# Minibinder mutations against a tyrosine phosphatase domain protein

The target is a tyrosine specific protein phosphatases domain-containing protein from Betaproteobacteria.

Target sequence: MTSRLKAVIDELYRPAQRRKVFALSRAEAESLPRLPTTAVISITAPERPPANLDGFEHLLRLSFADVDHLGIELSARAREKVSKAFTVDQAEQVLSFVTGLPPGILSIVAHCEGGYSRSCAVAYVLNELYGYTVEFERLQNANPSVVKMLRKAAATHTKR

Starting binder sequence: MSEYEKFKKTNGKRGYITFEEYQVQKKQAEGINRRVREAGSATEEEWEEIFEEAKREVEEENQ

In silico complex, binder last:
Amino acid sequence: MTSRLKAVIDELYRPAQRRKVFALSRAEAESLPRLPTTAVISITAPERPPANLDGFEHLLRLSFADVDHLGIELSARAREKVSKAFTVDQAEQVLSFVTGLPPGILSIVAHCEGGYSRSCAVAYVLNELYGYTVEFERLQNANPSVVKMLRKAAATHTKR
Amino acid sequence: MSEYEKFKKTNGKRGYITFEEYQVQKKQAEGINRRVREAGSATEEEWEEIFEEAKREVEEENQ
């Protein structure tokens, strides 16, 4: 277990004025204690099985490819992945899940396979929308299309 | 299935925490969850007091 993961675990259930969001790899998320104060947003590639996250009471599972599908230039391989890209319905699910969490949820873990693109985009936007605490230095490679779609969904979601 | 067996199927297979550490963290998190829900809002100082009290309660139970 890395020193960062140990520090994350220590922070999972510390109350604060602001909820915390951690972007983790699949392996890191699967290793977490199943605490009642932690909600999980689990992002898997469409070809991978679900992550082993039994025991979390608040769990959203999403399946979409790590593709910058709103980008200007797409390779042939990237164009094939567009059909499995992050959708507006999935963005709505993220926002509905988060805004529906009870006040006893102190931390949200977003994970994808590597913990550096899709999950980081979720963490980044949750900080932007709700002021949740994030590790900004770890969010540099957030998937830009996921960020854009969450922002767009948020513009319509606030009327709910 | 026992709580230990559930733990072994998830956390314990990876060896990242012991069952005893998990039990302590879970009890602390449960106490914090309850207090946070009851408080609704608090200052940072009050949140820290909630955290420390929940930790102390579990530590005293383990003595």

Every structure and outcome here is computed, and none is measured in an assay.

## Across the three binder helices

Round 1. If I17->A, I32->T, E44->D and F51->M are made in the starting binder, it is predicted to bind far worse. In the parent, I32 in helix 2 and F51 in helix 3 both rest against target Y13 and P15, E44 hydrogen-bonds to the backbone of target Q17, and loop residue I17 grazes target P33. The mutant cannot be placed reliably, perhaps because it gives up so much nonpolar surface. The starting design remains the parent.

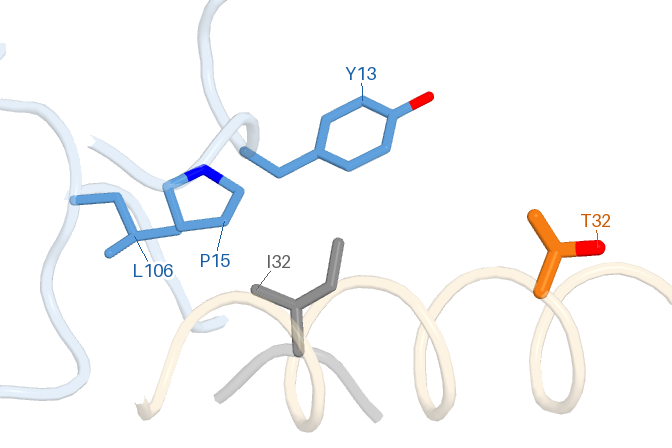
Binder I32->T on the parent's pose, with the old side chain gray, the new one orange, and target Y13, P15 and L106 blue. Throughout, dashed lines are the polar contacts of just the one model drawn; only those that persist from model to model count as bonds in the text.

Round 2. Entry for R14->L, E30->L and F51->Y; relative to the parent, predicted binding improves. In helix 1, R14 only brushes target E30 and S31, whereas L14 lies against target R34, plausibly using the nonpolar stem of that arginine. Binder T10 also gains target D54. However, position 30 loses its faint contact with target P36, and Y51 keeps target P15 but drops Y13 and R14. No single mutation can be credited, and all three carry forward.

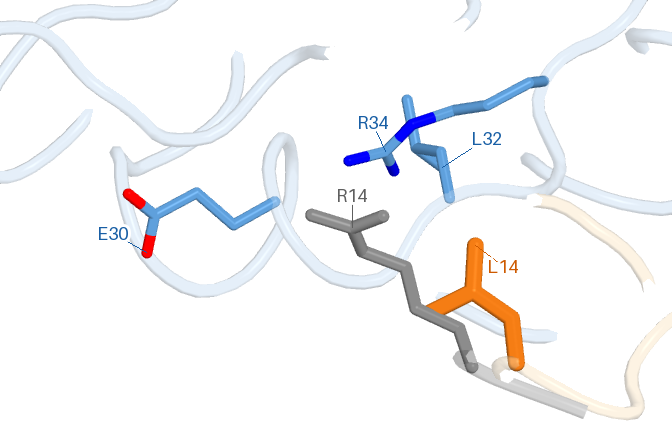
Binder R14->L near target E30, L32 and R34, with the old binder laid onto the new pose.

Round 3. The predicted effect of T10->I, Y22->L and K26->N on binding is strongly negative. The parent's T10 touches target D54 and G55. Its Y22 and K26, in helix 2, both lie on target P36 and reach target E57, by a hydrogen bond and a salt bridge respectively. The shorter replacements may cover the proline poorly, but there is no dependable pose to check.

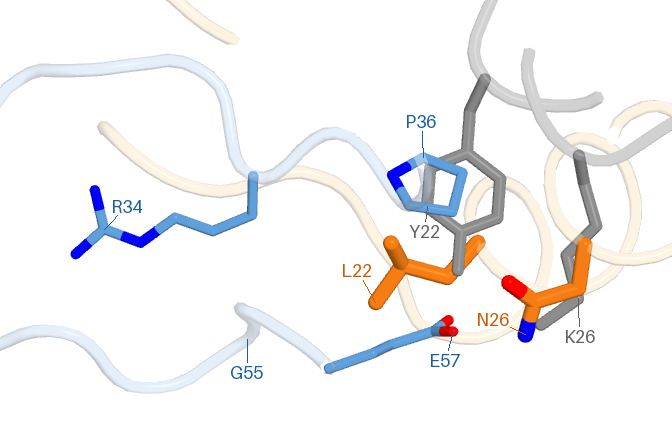
Binder Y22->L and K26->N on the parent's pose, near target P36 and E57.

Round 4. The mutant with N11->E, E21->I and E44->V is classed as sharply reducing predicted affinity. In the parent, N11 and E44 hydrogen-bond to the backbones of target R34 and Q17 respectively, while E21 hardly meets target Y13. The mutant's placement is uncertain. Glutamate lacks the hydrogen-bond donor of asparagine, so position 11 may lose its backbone partner.

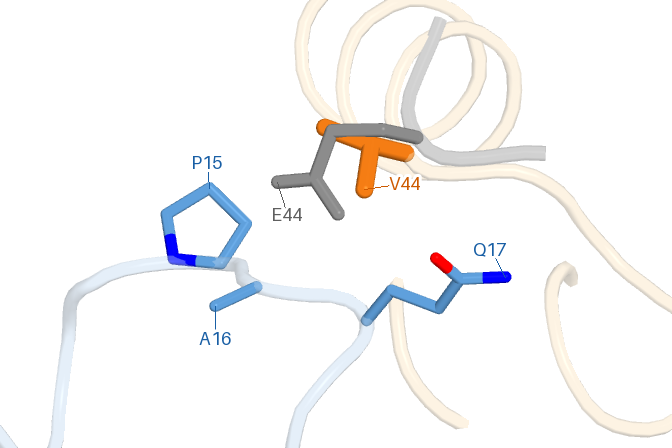
Binder E44->V on the parent's pose, beside target P15, A16 and Q17.

Round 5. It is K26->A, I32->V and A42->K that are tested here, and modelled binding worsens greatly. Besides the contacts of K26, this parent has I32 against target P103 and G104, and a backbone hydrogen bond from loop residue A42 to target Q17. No trustworthy complex emerges. Shortening two helix 2 side chains may leave gaps over the target's loops.

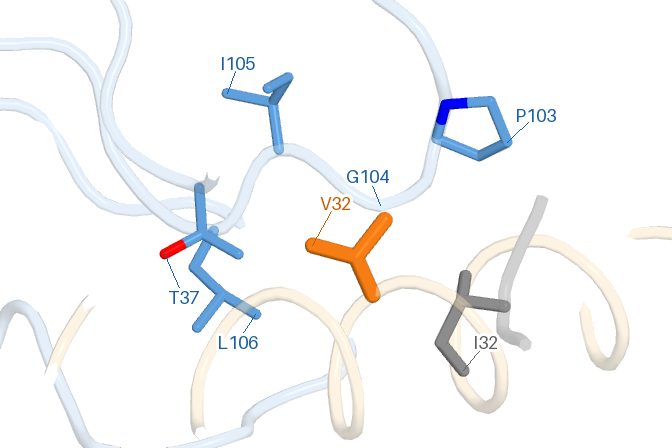
Binder I32->V on the parent's pose, near target P103, G104 and L106.

Round 6. If N11->R, E21->A and A29->I are made, the binder is expected to bind much worse. The parent's A29 sits against target G104, where a small side chain lets the helix approach the backbone closely. Isoleucine may crowd that spot, and arginine may be too long to copy the bond from N11 to target R34. Both ideas are inferences, since the mutant has no settled pose.

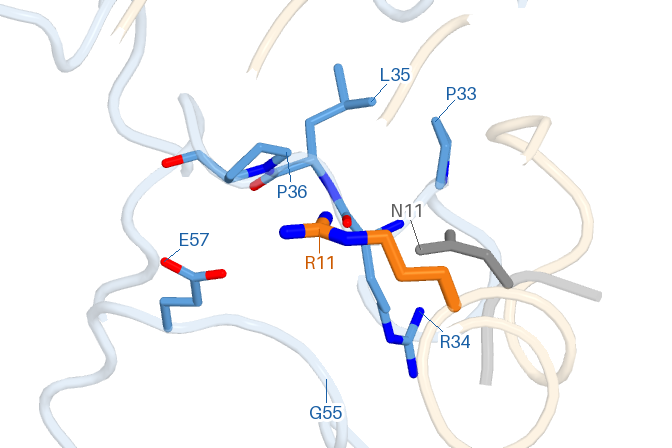
Binder N11->R on the parent's pose, beside target P33, R34 and L35.

## The first binder loop and helix 2

Round 7. Entry for Y16->W, I17->M and A42->R; against the parent, computed binding deteriorates severely. The parent's Y16 nestles among target M1, L32 and P33 and hydrogen-bonds to the backbone of target S31, while I17 touches target Y13 and L35. The bulkier indole and more flexible methionine may fit this patch poorly. Arginine also changes the loop beside target Q17, and no reliable pose separates these possibilities.

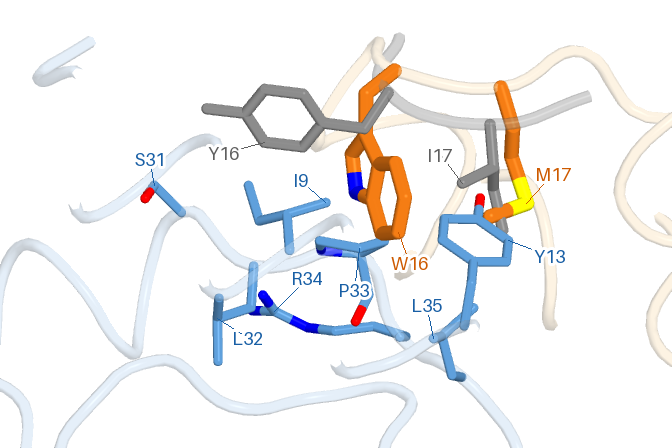
Binder Y16->W and I17->M on the parent's pose, near target Y13, S31, P33 and L35.

Round 8. The effect of Y16->N, Y22->E, K26->L and Y51->F on modelled binding is heavily negative. The mutations remove aromatic rings from target P33 and P36, and the mutant cannot be positioned with confidence. Glutamate at 22 could also repel target E57, the tyrosine's former hydrogen-bond partner. Y51->F merely restores the starting residue beside target P15, so it seems a less likely cause.

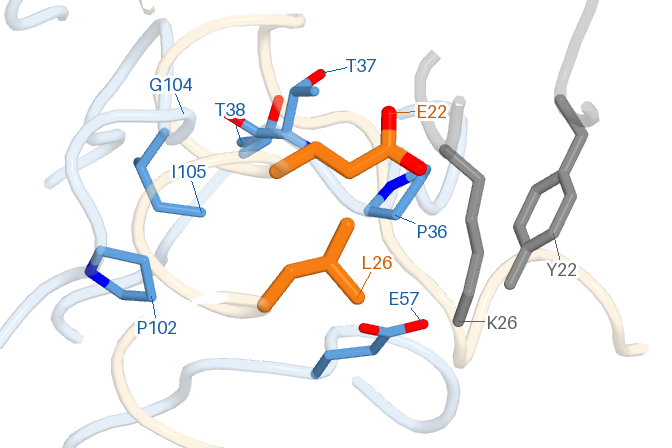
Binder K26->L and Y22->E on the parent's pose, near target P36, T37 and E57.

Round 9. For the mutant carrying E21->P, Y22->F and Y51->H, the predicted classification is strongly affinity-reducing. The parent's E21 only skims target Y13, but proline lacks a backbone NH and could distort helix 2. Phenylalanine loses the hydroxyl that reaches target E57, and histidine offers target P15 a smaller, more polar ring. The mutant's own contacts are unresolved.

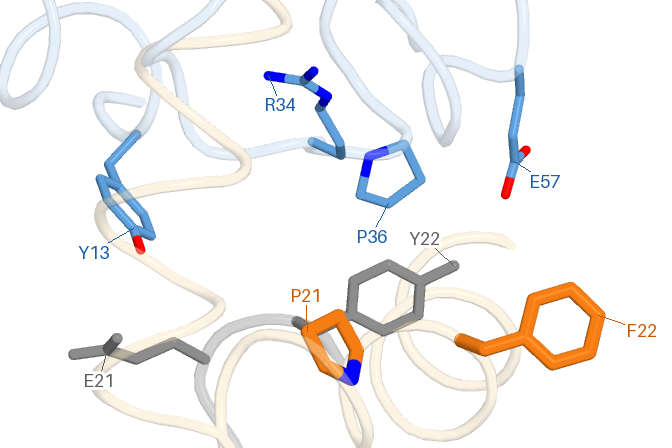
Binder Y22->F and E21->P on the parent's pose, near target Y13, P36 and E57.

Round 10. It is T10->V, K26->N and A29->N whose consequences come next: predicted binding falls steeply. Valine keeps the shape of threonine but removes a hydroxyl near target D54 and G55. Asparagine shortens the side chain lying on target P36 and enlarges the one facing target G104. No pose is secure, though the result fits the idea that position 29 has little room.

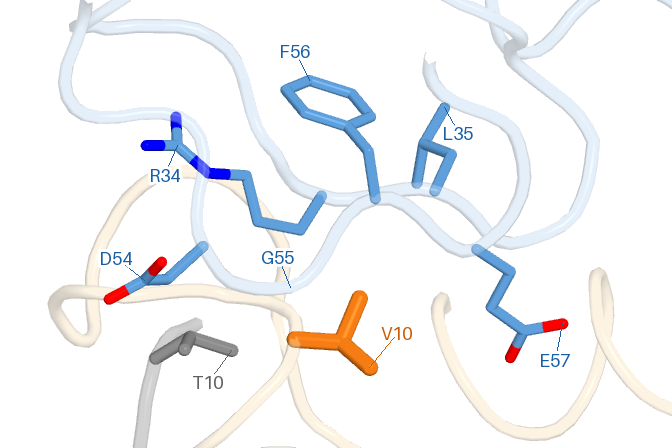
Binder T10->V on the parent's pose, beside target R34, D54 and G55.

Round 11. If Y16->S, E21->N, N33->G and E44->L are made, binding is predicted to be far weaker. The parent's N33 touches target P103 and hydrogen-bonds to the backbone of target G104. Glycine removes that side chain and tends to loosen helices, while serine offers little to replace the Y16 ring against target P33. Either could contribute, but the modelled complex is too uncertain to say.

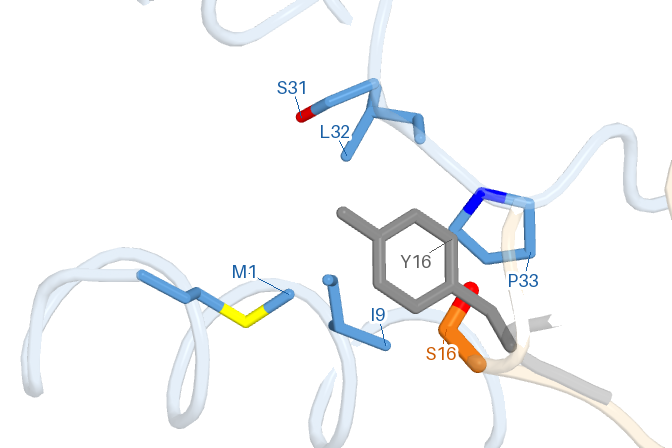
Binder Y16->S with target M1, S31, L32 and P33.

Round 12. Entry for Y16->W, I17->F and Q25->S; relative to the parent, expected binding deteriorates sharply. The parent's Q25 links two stretches of the target, hydrogen-bonding to the Y13 backbone and to T37 while lying against P36. Serine is probably too short to span them, and two enlarged side chains may crowd the binder's loop. The mutant finds no convincing placement.

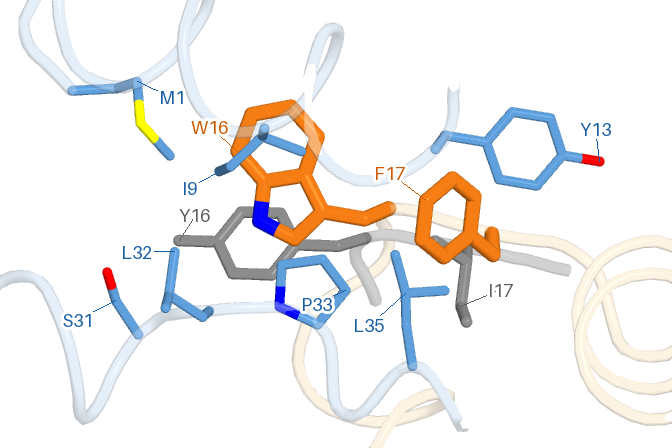
Binder Y16->W and I17->F with target M1, Y13, P33 and L35.

## Around target P15, Q17 and the P33–P36 loop

Round 13. The computed effect of Y22->K, A42->V and E44->N on binding is strongly negative. Lysine could in principle pair with target E57, but it gives up the ring lying on target P36. The other mutations alter two residues that hydrogen-bond to target Q17. With no reliable pose, the loss of the ring is only one candidate explanation.

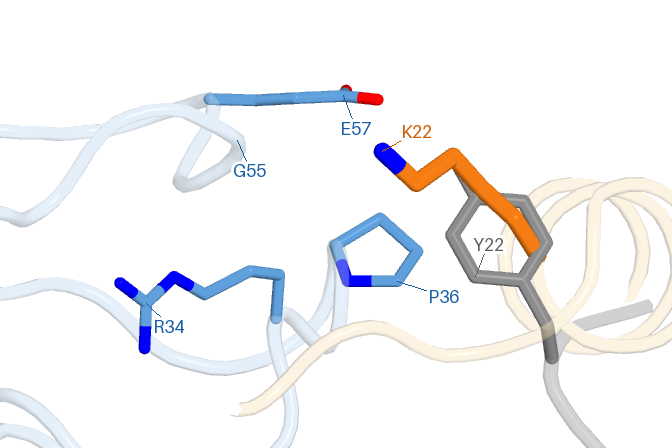
Binder Y22->K with target R34, P36, G55 and E57.

Round 14. The mutant with L14->F, V36->K and Y51->D is classed as greatly reducing predicted affinity. In the parent, these positions touch target R34, P103 and P15 respectively. Two of the mutations put charges against prolines, which cannot repay the cost of stripping water from a charged group. That is a plausible cause, although the mutant's placement is doubtful. The round 2 design is still the parent.

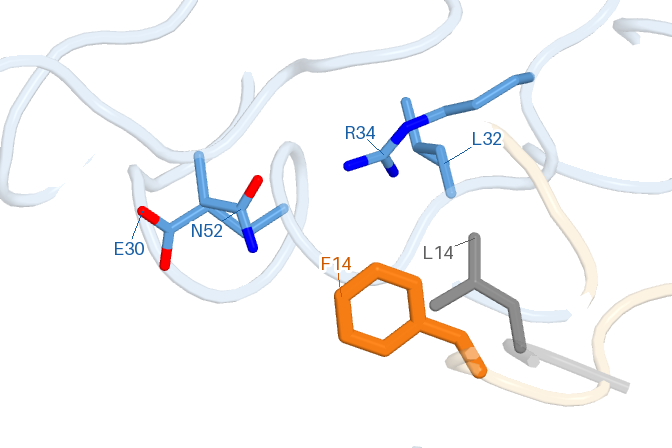
Binder L14->F on the parent's pose, near target E30, R34 and N52.

Round 15. It is L14->R, Y16->L, Q28->T and Y51->F that are tested here, and predicted binding improves. F51 touches target Y13 as well as P15, which may help, but the other changes look like losses. Binder R14 brings a like charge near target R34, L16 retains only target P33, T28 loses faint contacts with target P15 and L106, and I17 leaves target Y13. The contacts therefore do not fully explain the gain. All four mutations carry forward, returning positions 14 and 51 to their starting residues.

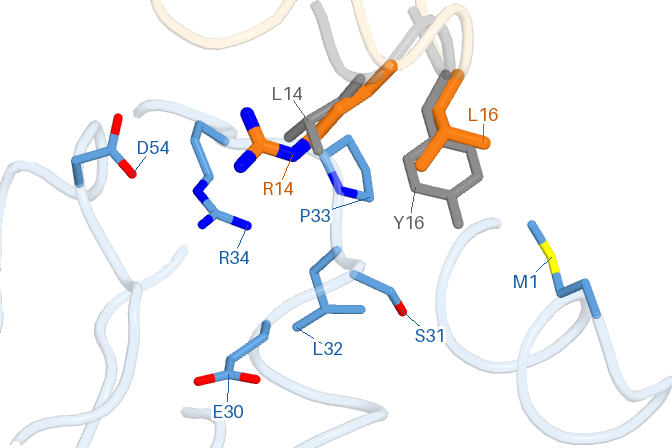
Binder Y16->L and L14->R with target M1, S31, P33 and R34.

Round 16. If I17->T, E21->K and Y22->P are made, the binder is expected to bind far worse. In the new parent, I17 lies against target P33 and L35, E21 against target Y13, and Y22 against target P36. Threonine makes a nonpolar contact more polar, and proline both removes a ring and may disturb helix 2. The mutant has no credible pose to confirm either effect.

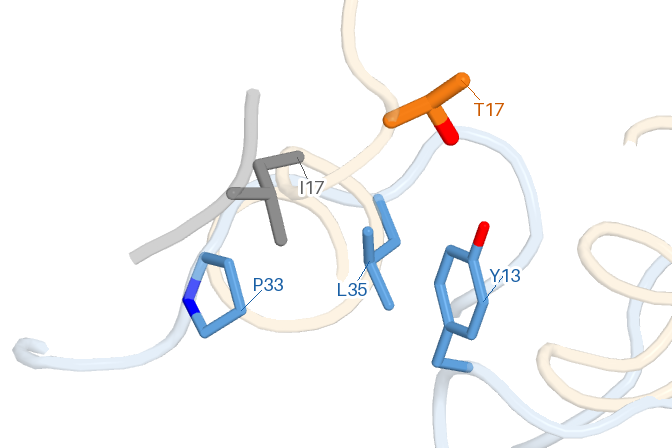
Binder I17->T on the parent's pose, near target Y13, P33 and L35.

Round 17. Entry for L16->Y, Q25->M, A42->L and W47->D; against the parent, modelled binding deteriorates greatly. Y16 adds target M1 and I9 to its contact with P33. M25 still touches target Y13, P36 and T37, but loses both of the glutamine's hydrogen bonds. L42 no longer holds target Q17, and where W47 covers target A16, Q17 and L106, D47 only grazes A16. The lost bonds and lost tryptophan surface probably outweigh the added loop contacts. The parent is kept.

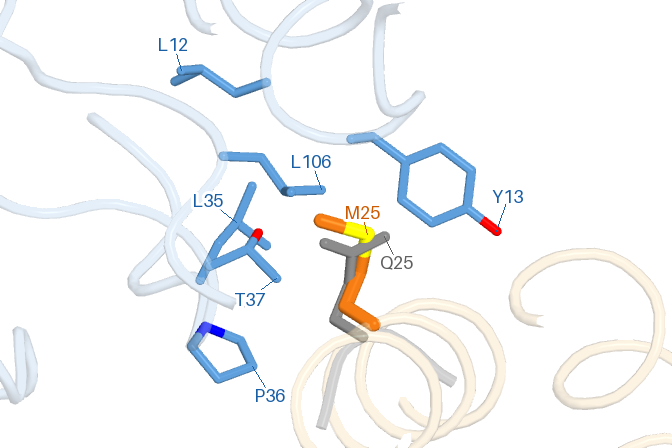
Binder Q25->M with target Y13, L35, P36 and T37.

Round 18. The predicted effect of E21->Q, K26->F and E44->A on binding is strongly positive. Q21 and A44 keep their contacts with target Y13 and Q17 while shedding charge. Position 26 trades its salt bridge with target E57 for a ring against target P36, a generally favorable pairing, and binder K6 takes over the salt bridge. Binder Q25 gains target L35 and a hydrogen bond to the T37 backbone, although W47 leaves target A16 and Q17. A closer fit around target P36 may explain the gain, but no mutation is tested alone. All three carry forward.

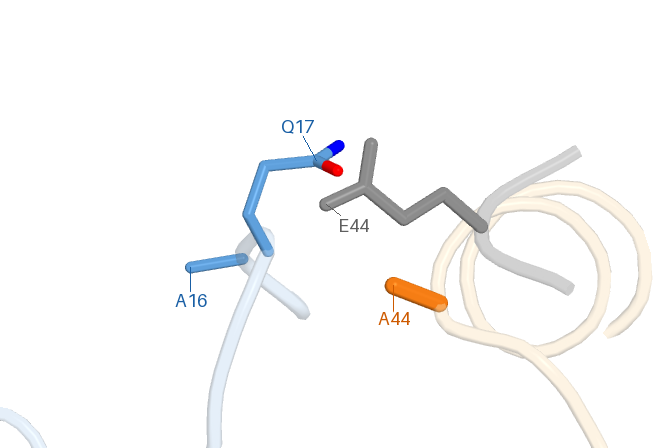
Binder E44->A with target A16 and Q17.

## The whole interface

The round 18 design is the best overall, with a confidently modelled interface and far better predicted binding than the start. Its net mutations are Y16->L, E21->Q, K26->F, Q28->T, E30->L and E44->A.

Final binder sequence: MSEYEKFKKTNGKRGLITFEQYQVQFKTALGINRRVREAGSATAEEWEEIFEEAKREVEEENQ

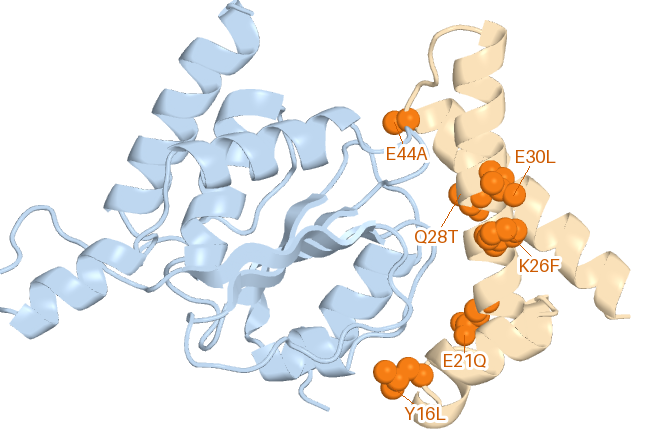
The final complex, with the target pale blue, the binder pale orange, and side chains that differ from the start as orange spheres.

Every round changes several residues, so preferences at single positions are inferences. The predictions favor nonpolar cover for the target's loop prolines. Binder L16 and I17 lie on target P33, aromatic Y22 and F26 and small A29 on target P36, I32 and V36 on target P103, and aromatic W47 and F51 on target P15.

Among these contacts, the predictions favor neutral amides that hydrogen-bond to the target's backbone: binder N11 to target R34, Q25 to target Y13 and T37, and N33 to target G104. Binder T10 offers a small polar side chain beside target G55, and K6 pairs with target E57. Charge appears dispensable at binder positions 21, 26 and 44.

The predictions disfavor designs that put proline or glycine in helix 2, enlarge position 29, shrink position 32, or replace the three backbone-binding amides. They also disfavor exchanging the nonpolar side chains at binder positions 16, 17, 36, 47 and 51, or the ring at 22, for charged or small polar ones.